Substitutions in an antibody Fv against an L7Ae-like protein

Our target is the 50S ribosomal protein L7Ae-like protein from Clostridia bacterium: MLMHRLKDAEEKVVGYKQALKAIERGRAQLVFLADNAPENLRVSILEMCQNRGVAIVEVASMTDLGKACGIQVDASVAAILNPHHHNS

We start from this Fv, its heavy chain (HC) and light chain (LC) each numbered sequentially: VH: EVKLVESGGGLVQPGGSLRLSCATSGFTFSNSFMAWVRQPPGKALEWLAFIFNEALGSTTDYSASVKGRFTISRDNSQSILYLQMNTLRAEDSATYYCARASFVYNFYEYWGQGTLVTVSA VL: QVLMTQTPLSLPVSLGDQASISCRSSQSPPEWNIAPYYEWYLQKPGQSPKLLIYKMSRRASGVPDRFSGSGSGTDFTLKISRVEAEDLGVYYCFQGSDSFSTFGGGTKLEIK

In silico complex, binder last:
Amino acid sequence: MLMHRLKDAEEKVVGYKQALKAIERGRAQLVFLADNAPENLRVSILEMCQNRGVAIVEVASMTDLGKACGIQVDASVAAILNPHHHNS
Amino acid sequence: EVKLVESGGGLVQPGGSLRLSCATSGFTFSNSFMAWVRQPPGKALEWLAFIFNEALGSTTDYSASVKGRFTISRDNSQSILYLQMNTLRAEDSATYYCARASFVYNFYEYWGQGTLVTVSA
Amino acid sequence: QVLMTQTPLSLPVSLGDQASISCRSSQSPPEWNIAPYYEWYLQKPGQSPKLLIYKMSRRASGVPDRFSGSGSGTDFTLKISRVEAEDLGVYYCFQGSDSFSTFGGGTKLEIK
């Protein structure tokens, strides 16, 4: 169910910097974080999501997350964005 | 401190309905993922239903055993989780627990004390 | 349908013994999956379940280090290095994922 949401999401970002920016701006609906991503990236994402009340889902590997995002490379972080209506 | 308190259990006839409540405190309820789990007397735990947080539209998921008969819902303004149980059967007799999933989507860190539902003619 | 098979159903021990409880999933997760949420819970008589182990091997807050979880693939084990009276009760394994969420059948740890 959750990984299907990522695969089917029309508005999503992939990558640490884009995901972090989306979280900071209150645009991230759900964040996906690879369990084998670099620890400093993991700590930053977890801290920001906790501070903003954004749900996080752990994915077994960066390879699995990349596949779910429909890209040919590994991904450390991805986020489903709120619908293209306003962030509230 | 996190608290979860179930209520609304009791004796009901087959085919009847009950609504269970789970009053919560000590955390930001609207950010939480919540579940209902039951345990028939002397038997194993059974996962029943899950509800996502407000940000994910409070969408729901159900086990096959209760899908179509039970409805999980939440009142984020009052911090209460609900389970509406319809078309009750003898096999639904159990202690019903509410539980909160951890902030990282994970297993259930906090549990209520449970409320007993007995379905008997 | 995915099943969680837990063995043994009953485990009589003497205090101070090692105890080992096994759990097996009938199928591997799909090719892409959320990180496995393999957990162990203890339910003492008359109490609600309490989380012991999450993410296969991590102890929950306040859980003594005599409890350890391990495993690979579809096979998972909970070990108690020295059983104490407070450890008695029923142990449940659990797997939650996009593919399924289910408890094992339970293992009753009891004194001989």

Every structure and every change in binding here is a computed prediction, not a laboratory measurement.

We begin with HC F103V, and the outcome is a predicted loss of binding. HC Phe103, in CDR-H3, rests against target Ile56. Valine is hydrophobic too, but shorter, so it may fall short of that surface, though the variant cannot be placed reliably enough to tell. The starting design remains our baseline.

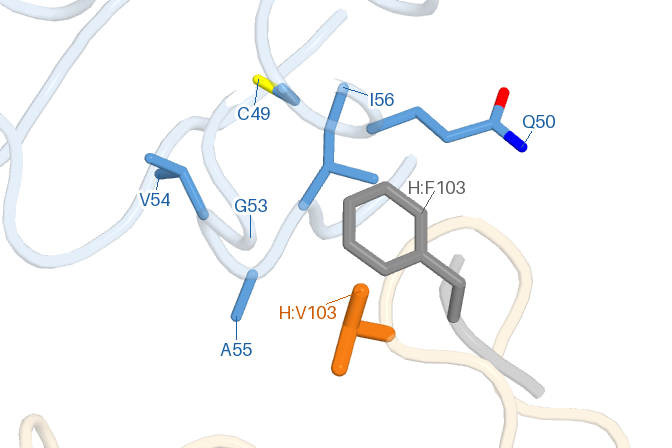
HC F103V, with the old side chain in gray, the new one in orange, and target residues including Gly53 and Ile56 in blue. Each close-up shows one of several predicted models, with close polar atoms joined by dashes; some don't hold up in repeat predictions, and the text doesn't count them.

Against the baseline, HC L56I + HC Y105F + LC Y37E computes as strongly negative for binding. HC Leu56 lies against target Gln29 and Leu30, HC Tyr105 grazes target Leu2, and LC Tyr37 hydrogen-bonds to the backbone of target Glu58. A glutamate might repel Glu58, but the new arrangement is uncertain and we cannot separate the three effects.

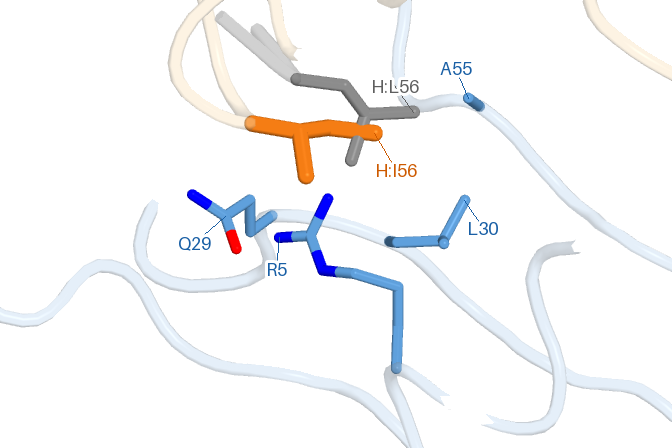
HC L56I beside target Arg5, Gln29 and Leu30.

For LC E31H + LC D98S, the modelled result is poorer engagement of the target. LC Glu31 only brushes target Asp64, whereas LC Asp98, in CDR-L3, sits against target Met1 and Leu2 and hydrogen-bonds to the latter's backbone. Without a dependable structure for the variant, the cause stays open.

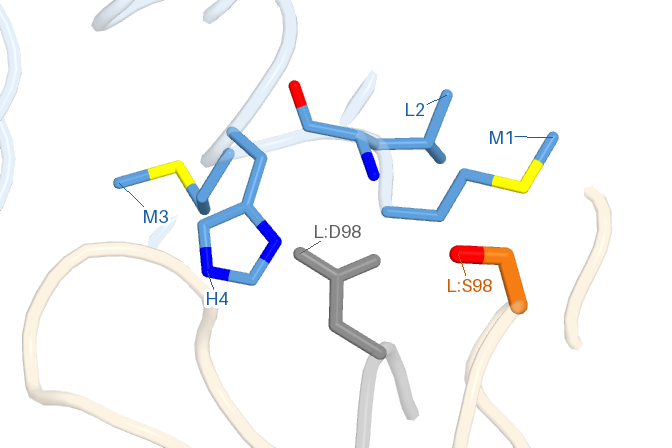
LC D98S laid onto the earlier pose, near target Met1 and Leu2.

If the binder takes HC A55Y, its complex is expected to form less readily. HC Ala55, in CDR-H2, hydrogen-bonds to target Gln29 through its backbone, which needs no large side chain. Perhaps the ring crowds this spot, although its position is uncertain.

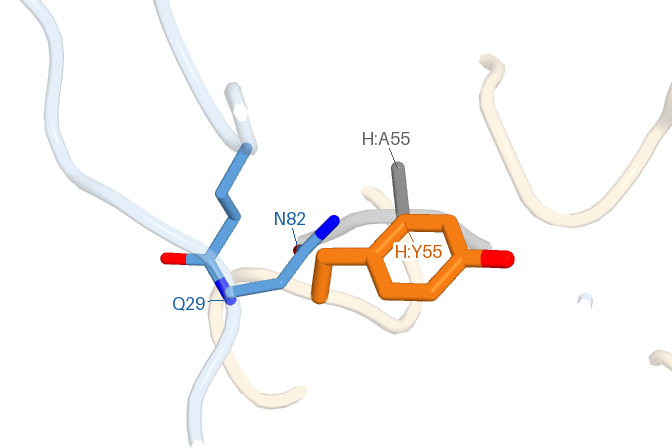
HC A55Y with target Gln29 and Asn82.

The HC Y105D variant is predicted to bind far less strongly. The tyrosine's glancing contact with target Leu2 hardly explains so large a drop, and we have no trustworthy placement for the aspartate. One possibility is that a negative charge sits poorly near hydrophobic Leu2 and acidic Glu58 of the target.

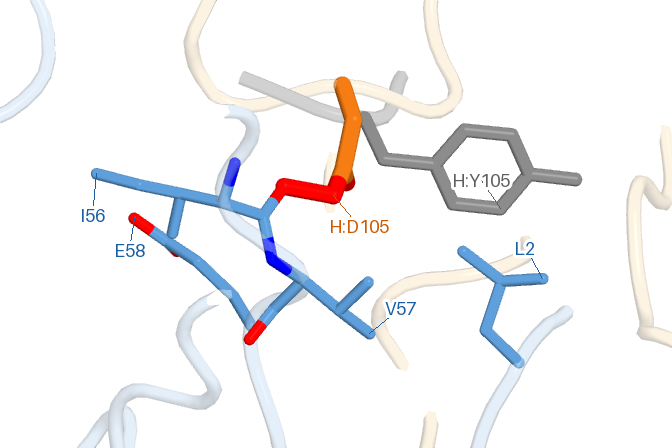
HC Y105D with target Leu2, Ile56, Val57 and Glu58.

With HC L56D + LC K55P, the modelled complex seems much more loosely bound. Aspartate puts a charge where leucine met target Gln29 and Leu30. In CDR-L2, proline removes a lysine that forms salt bridges with target Asp35 and Glu58, albeit close to the like charge of target Arg42. Either could be costly, and the new contacts are unresolved.

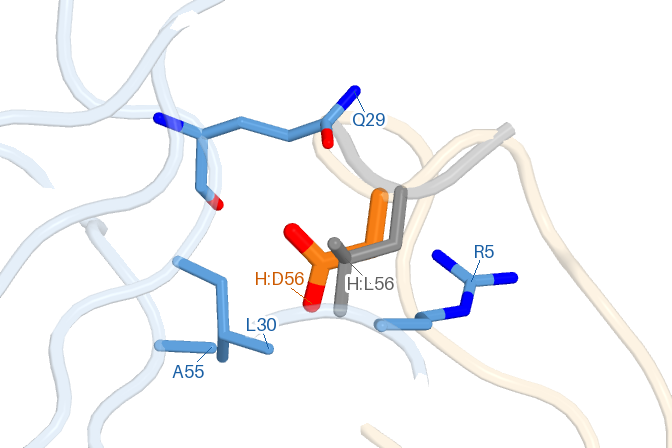
HC L56D laid onto the earlier pose, near target Gln29 and Leu30.

The outcome of HC F103G + HC V104L + HC Y105R is a computed loss of binding. This step rewrites the CDR-H3 stretch that meets target Ile56 and skims target Leu2. Glycine gives up a packing ring and may loosen the loop, while arginine adds charge, but the variant's geometry is too uncertain to say what matters.

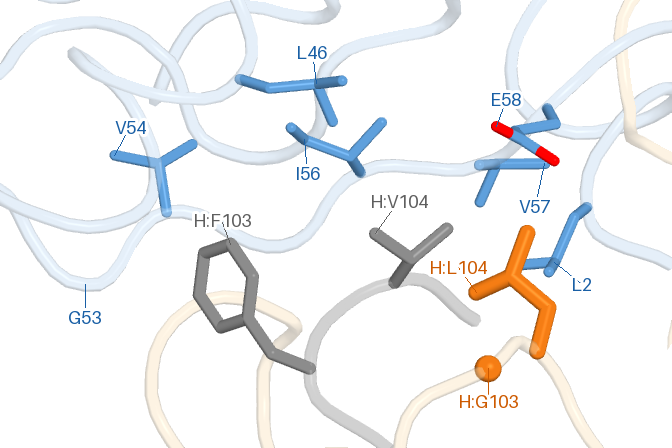
HC F103G + HC V104L laid onto the earlier pose, near target Leu46, Gly53 and Ile56.

Compared with the baseline, HC N31Q + LC N33G + LC A35K computes as roughly flat for binding. HC residue 31 goes from resting on target Gly53 to grazing it and Arg52, and LC residue 33 still touches only lightly. LC Lys35 loses alanine's backbone hydrogen bond to target Glu58 and its packing against Glu58 and Val59, and LC Trp32 slips off target Met3. These thinner contacts do not explain the level result. We keep the starting design.

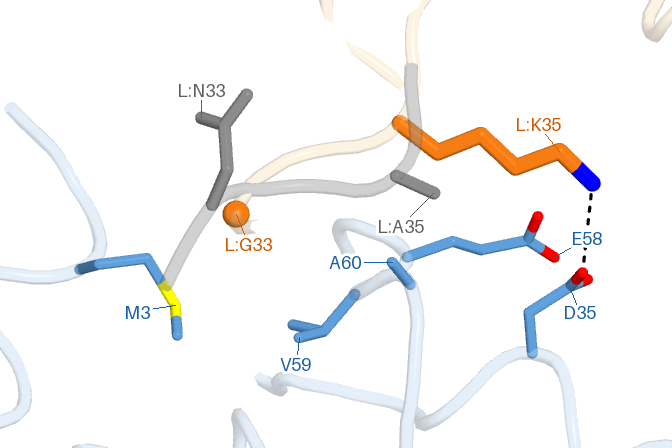
LC N33G + LC A35K beside target Glu58, Val59 and Ala60.

HC L56R + HC V104I brings a large predicted loss in engagement of the target. Arginine puts a long, charged side chain where leucine lay against target Gln29 and Leu30, and isoleucine enlarges a valine that just reaches target Ile56. The first is the more drastic substitution, but neither is isolated, and no reliable structure emerges.

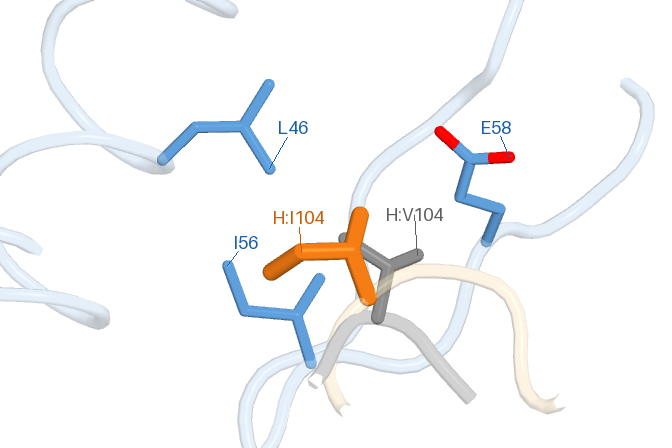
HC V104I laid onto the earlier pose, near target Leu46, Ile56 and Glu58.

If we make HC F52N + HC V104F + HC Y105I, the complex is expected to form less readily. HC Phe52 covers target Leu2, and a small, polar asparagine is plausibly a poor partner for a leucine. However, two lightly touching CDR-H3 residues change too, and where they all settle is unclear.

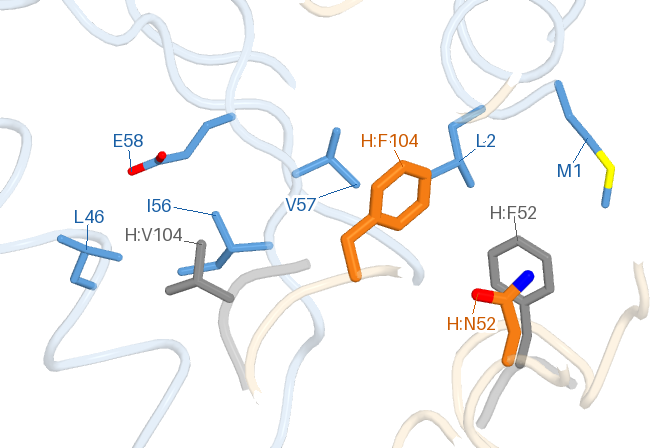
HC F52N + HC V104F laid onto the earlier pose, near target Leu2 and Ile56.

The HC N106W + LC N33G + LC A35I variant is predicted to bind more strongly. HC Asn106 had no consistent partner, whereas tryptophan reaches target Leu2 and Val57. In CDR-L1, Gly33 turns a light touch into a backbone hydrogen bond with target Ala60. LC Ile35 keeps the backbone bond to target Glu58 and extends its packing to target Asp35 and Ala60. Nearby, HC Val104 settles onto target Ile56, and LC Ile34 onto target Phe32. Fuller hydrophobic packing and a more pliable backbone may share the credit. All three substitutions enter the baseline.

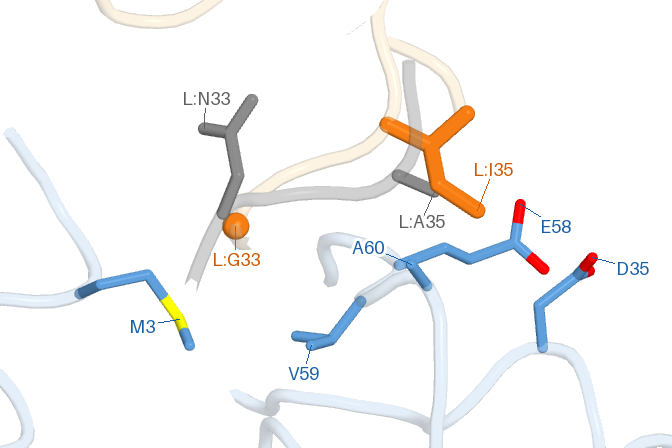
LC N33G + LC A35I with target Asp35, Glu58, Val59 and Ala60.

With HC L56I alone, the modelled complex seems about as tightly bound. The backbone hydrogen bond that this position now makes to target Arg5 survives, while packing against target Arg5, Gln29 and Leu30 goes. That packing appears dispensable here, at least with a similar hydrophobic residue in place. The baseline keeps leucine.

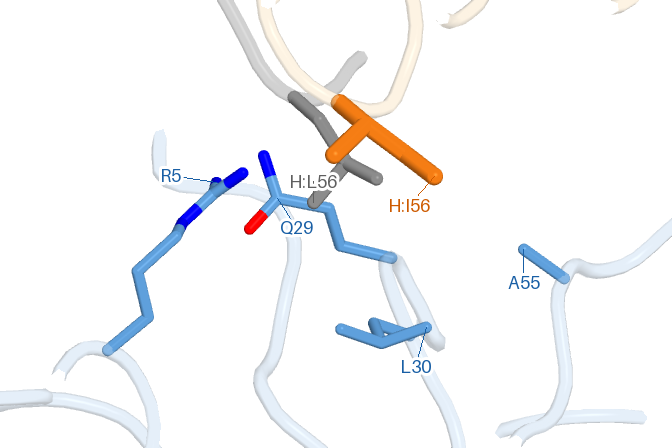
HC L56I with target Arg5, Gln29, Leu30 and Ala55.

The outcome of HC N31R + HC F103V is a predicted gain in binding. In CDR-H1, arginine brushes target Arg52, where asparagine had lost steady contact. HC Phe103 had come to rest on target Gly53 alone, whereas valine lies along Gly53, Val54 and Ala55 and pairs its backbone with target Ile56. HC Trp106 also gains a hydrogen bond to that residue's backbone. The same valine was unfavorable in our first step, so it may need the remodelled loop, or the arginine may supply the gain. We carry both forward.

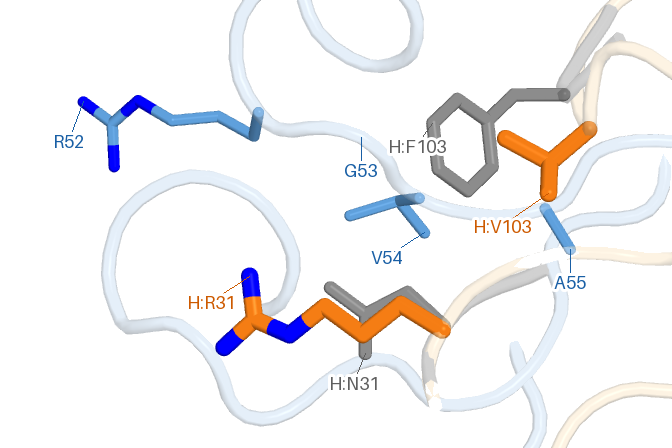
HC N31R + HC F103V beside target Arg52, Gly53, Val54 and Ala55.

Against this baseline, HC V103N + LC Y37P computes as strongly negative for binding. Asparagine keeps the backbone pairing and adds hydrogen bonds to the backbones of target Cys49 and Val54, but stops packing against Val54 and Ala55. Proline loses tyrosine's hydrogen bond to target Glu58, and LC Ile34 leaves target Phe32. The added bonds apparently cannot offset these losses, or any strain from proline.

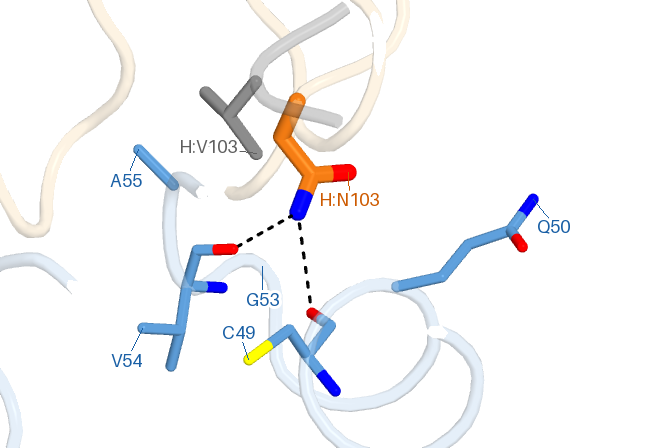
HC V103N with target Cys49, Gly53, Val54 and Ala55.

For LC D98G, the modelled result is better engagement of the target. Aspartate lay against target Leu2 and hydrogen-bonded to the backbones of Met1 and Leu2, while glycine scarcely reaches Leu2. HC Phe52 also loses target Met1, and LC Ile34 loses target Phe32. The contacts do not explain the gain, though glycine may spare the cost of stripping water from a charged group. This becomes the baseline.

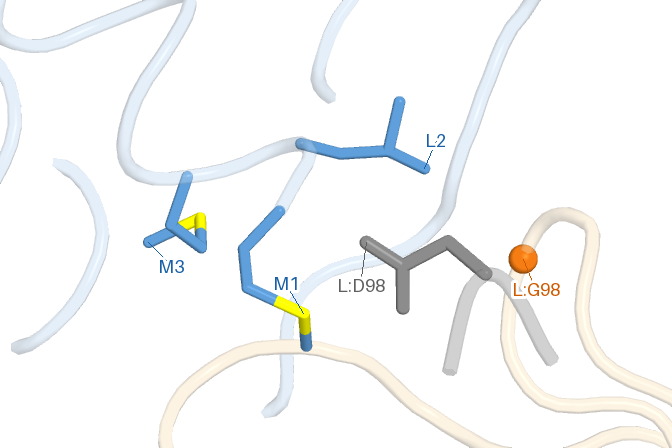
LC D98G beside target Met1, Leu2 and Met3.

If the binder takes HC F52L, its complex is expected to form far less readily. Phenylalanine presses against target Leu2, while leucine finds no lasting contact. Since nothing else is substituted, we can infer that hydrophobicity alone is insufficient and that the ring's reach or shape matters.

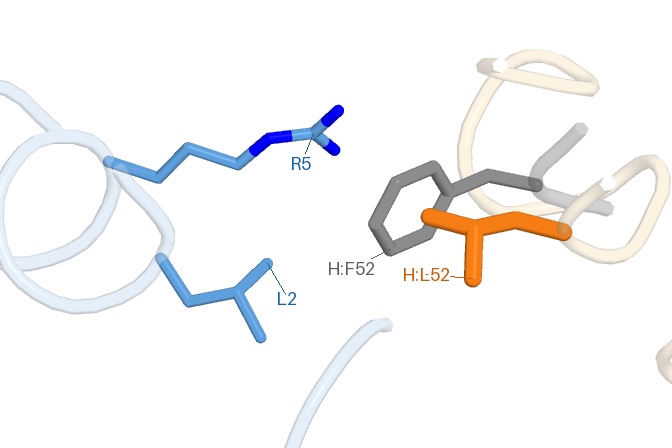
HC F52L with target Leu2 and Arg5.

The HC Y105D + LC W32M + LC Y37F variant is predicted to bind much less strongly. HC Tyr105 now rests on target Leu46, a contact that aspartate loses, and HC Val104 comes off target Cys49. LC Met32 only grazes target Met3, where tryptophan packed. LC Phe37, lacking the hydroxyl, loses both the hydrogen bond and the packing with target Glu58. Any of these could contribute.

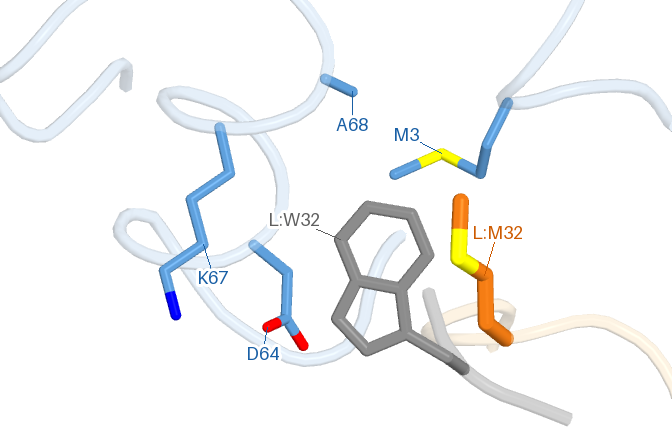
LC W32M with target Met3, Asp64, Lys67 and Ala68.

With HC F52L + HC L56S + LC I35E, the modelled complex seems much more loosely bound. The ring on target Leu2 goes again, and serine trades leucine's contacts for hydrogen bonds to the backbones of target Gln29 and Ala55. LC Glu35 keeps its backbone bond but packs less and brings a like charge near target Asp35. HC Val103 also comes off target Val54 and Ala55. Since HC F52L was very costly alone, we cannot say what the others add.

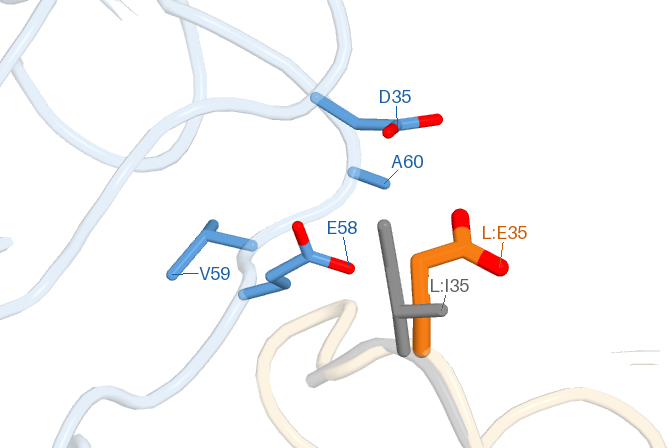
LC I35E beside target Asp35, Glu58, Val59 and Ala60.

The best design overall carries HC N31R + HC F103V + HC N106W + LC N33G + LC A35I + LC D98G, and is predicted to bind far better than the start, with a confidently modelled interface: VH: EVKLVESGGGLVQPGGSLRLSCATSGFTFSRSFMAWVRQPPGKALEWLAFIFNEALGSTTDYSASVKGRFTISRDNSQSILYLQMNTLRAEDSATYYCARASVVYWFYEYWGQGTLVTVSA VL: QVLMTQTPLSLPVSLGDQASISCRSSQSPPEWGIIPYYEWYLQKPGQSPKLLIYKMSRRASGVPDRFSGSGSGTDFTLKISRVEAEDLGVYYCFQGSGSFSTFGGGTKLEIK

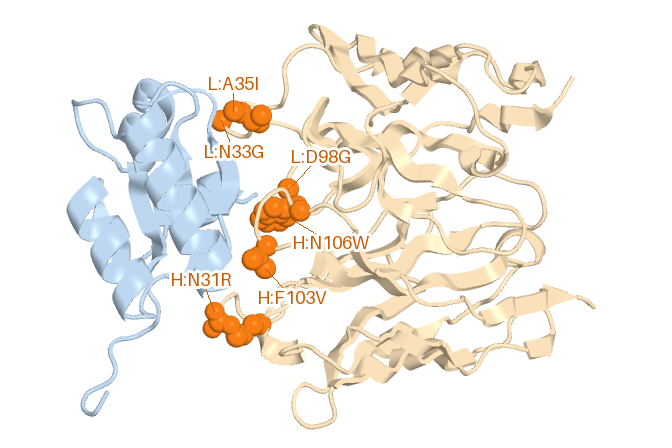
The whole final complex, with the target in pale blue, the binder in pale orange, and side chains that differ from the start as orange spheres.

So what does this target want? The predictions favor aromatic cover for its hydrophobic N-terminus, with HC Phe52 and HC Trp106 on target Leu2 and LC Trp32 on target Met3. They also favor backbone pairing along target Ile56 to Ala60, through compact HC Val103, hydrophobic LC Ile35 and flexible LC Gly33. Around these, LC Tyr37 and LC Lys55 offer target Glu58 a hydroxyl and a positive charge, HC Val104 and HC Tyr105 pack against a target helix, and HC Arg31 hydrogen-bonds to the backbone of target Arg52 and Gly53.

Single substitutions give the clearest advice: the predictions prefer phenylalanine to leucine at HC 52, alanine to tyrosine at HC 55, tyrosine to aspartate at HC 105, and glycine to aspartate at LC 98, and they accept leucine or isoleucine at HC 56. Combined steps argue more tentatively against charge at HC 56, acids at LC 35 or 37, and proline at LC 37 or 55. Valine at HC 103 is favored only in company, so judge each side chain alongside the rest of the interface.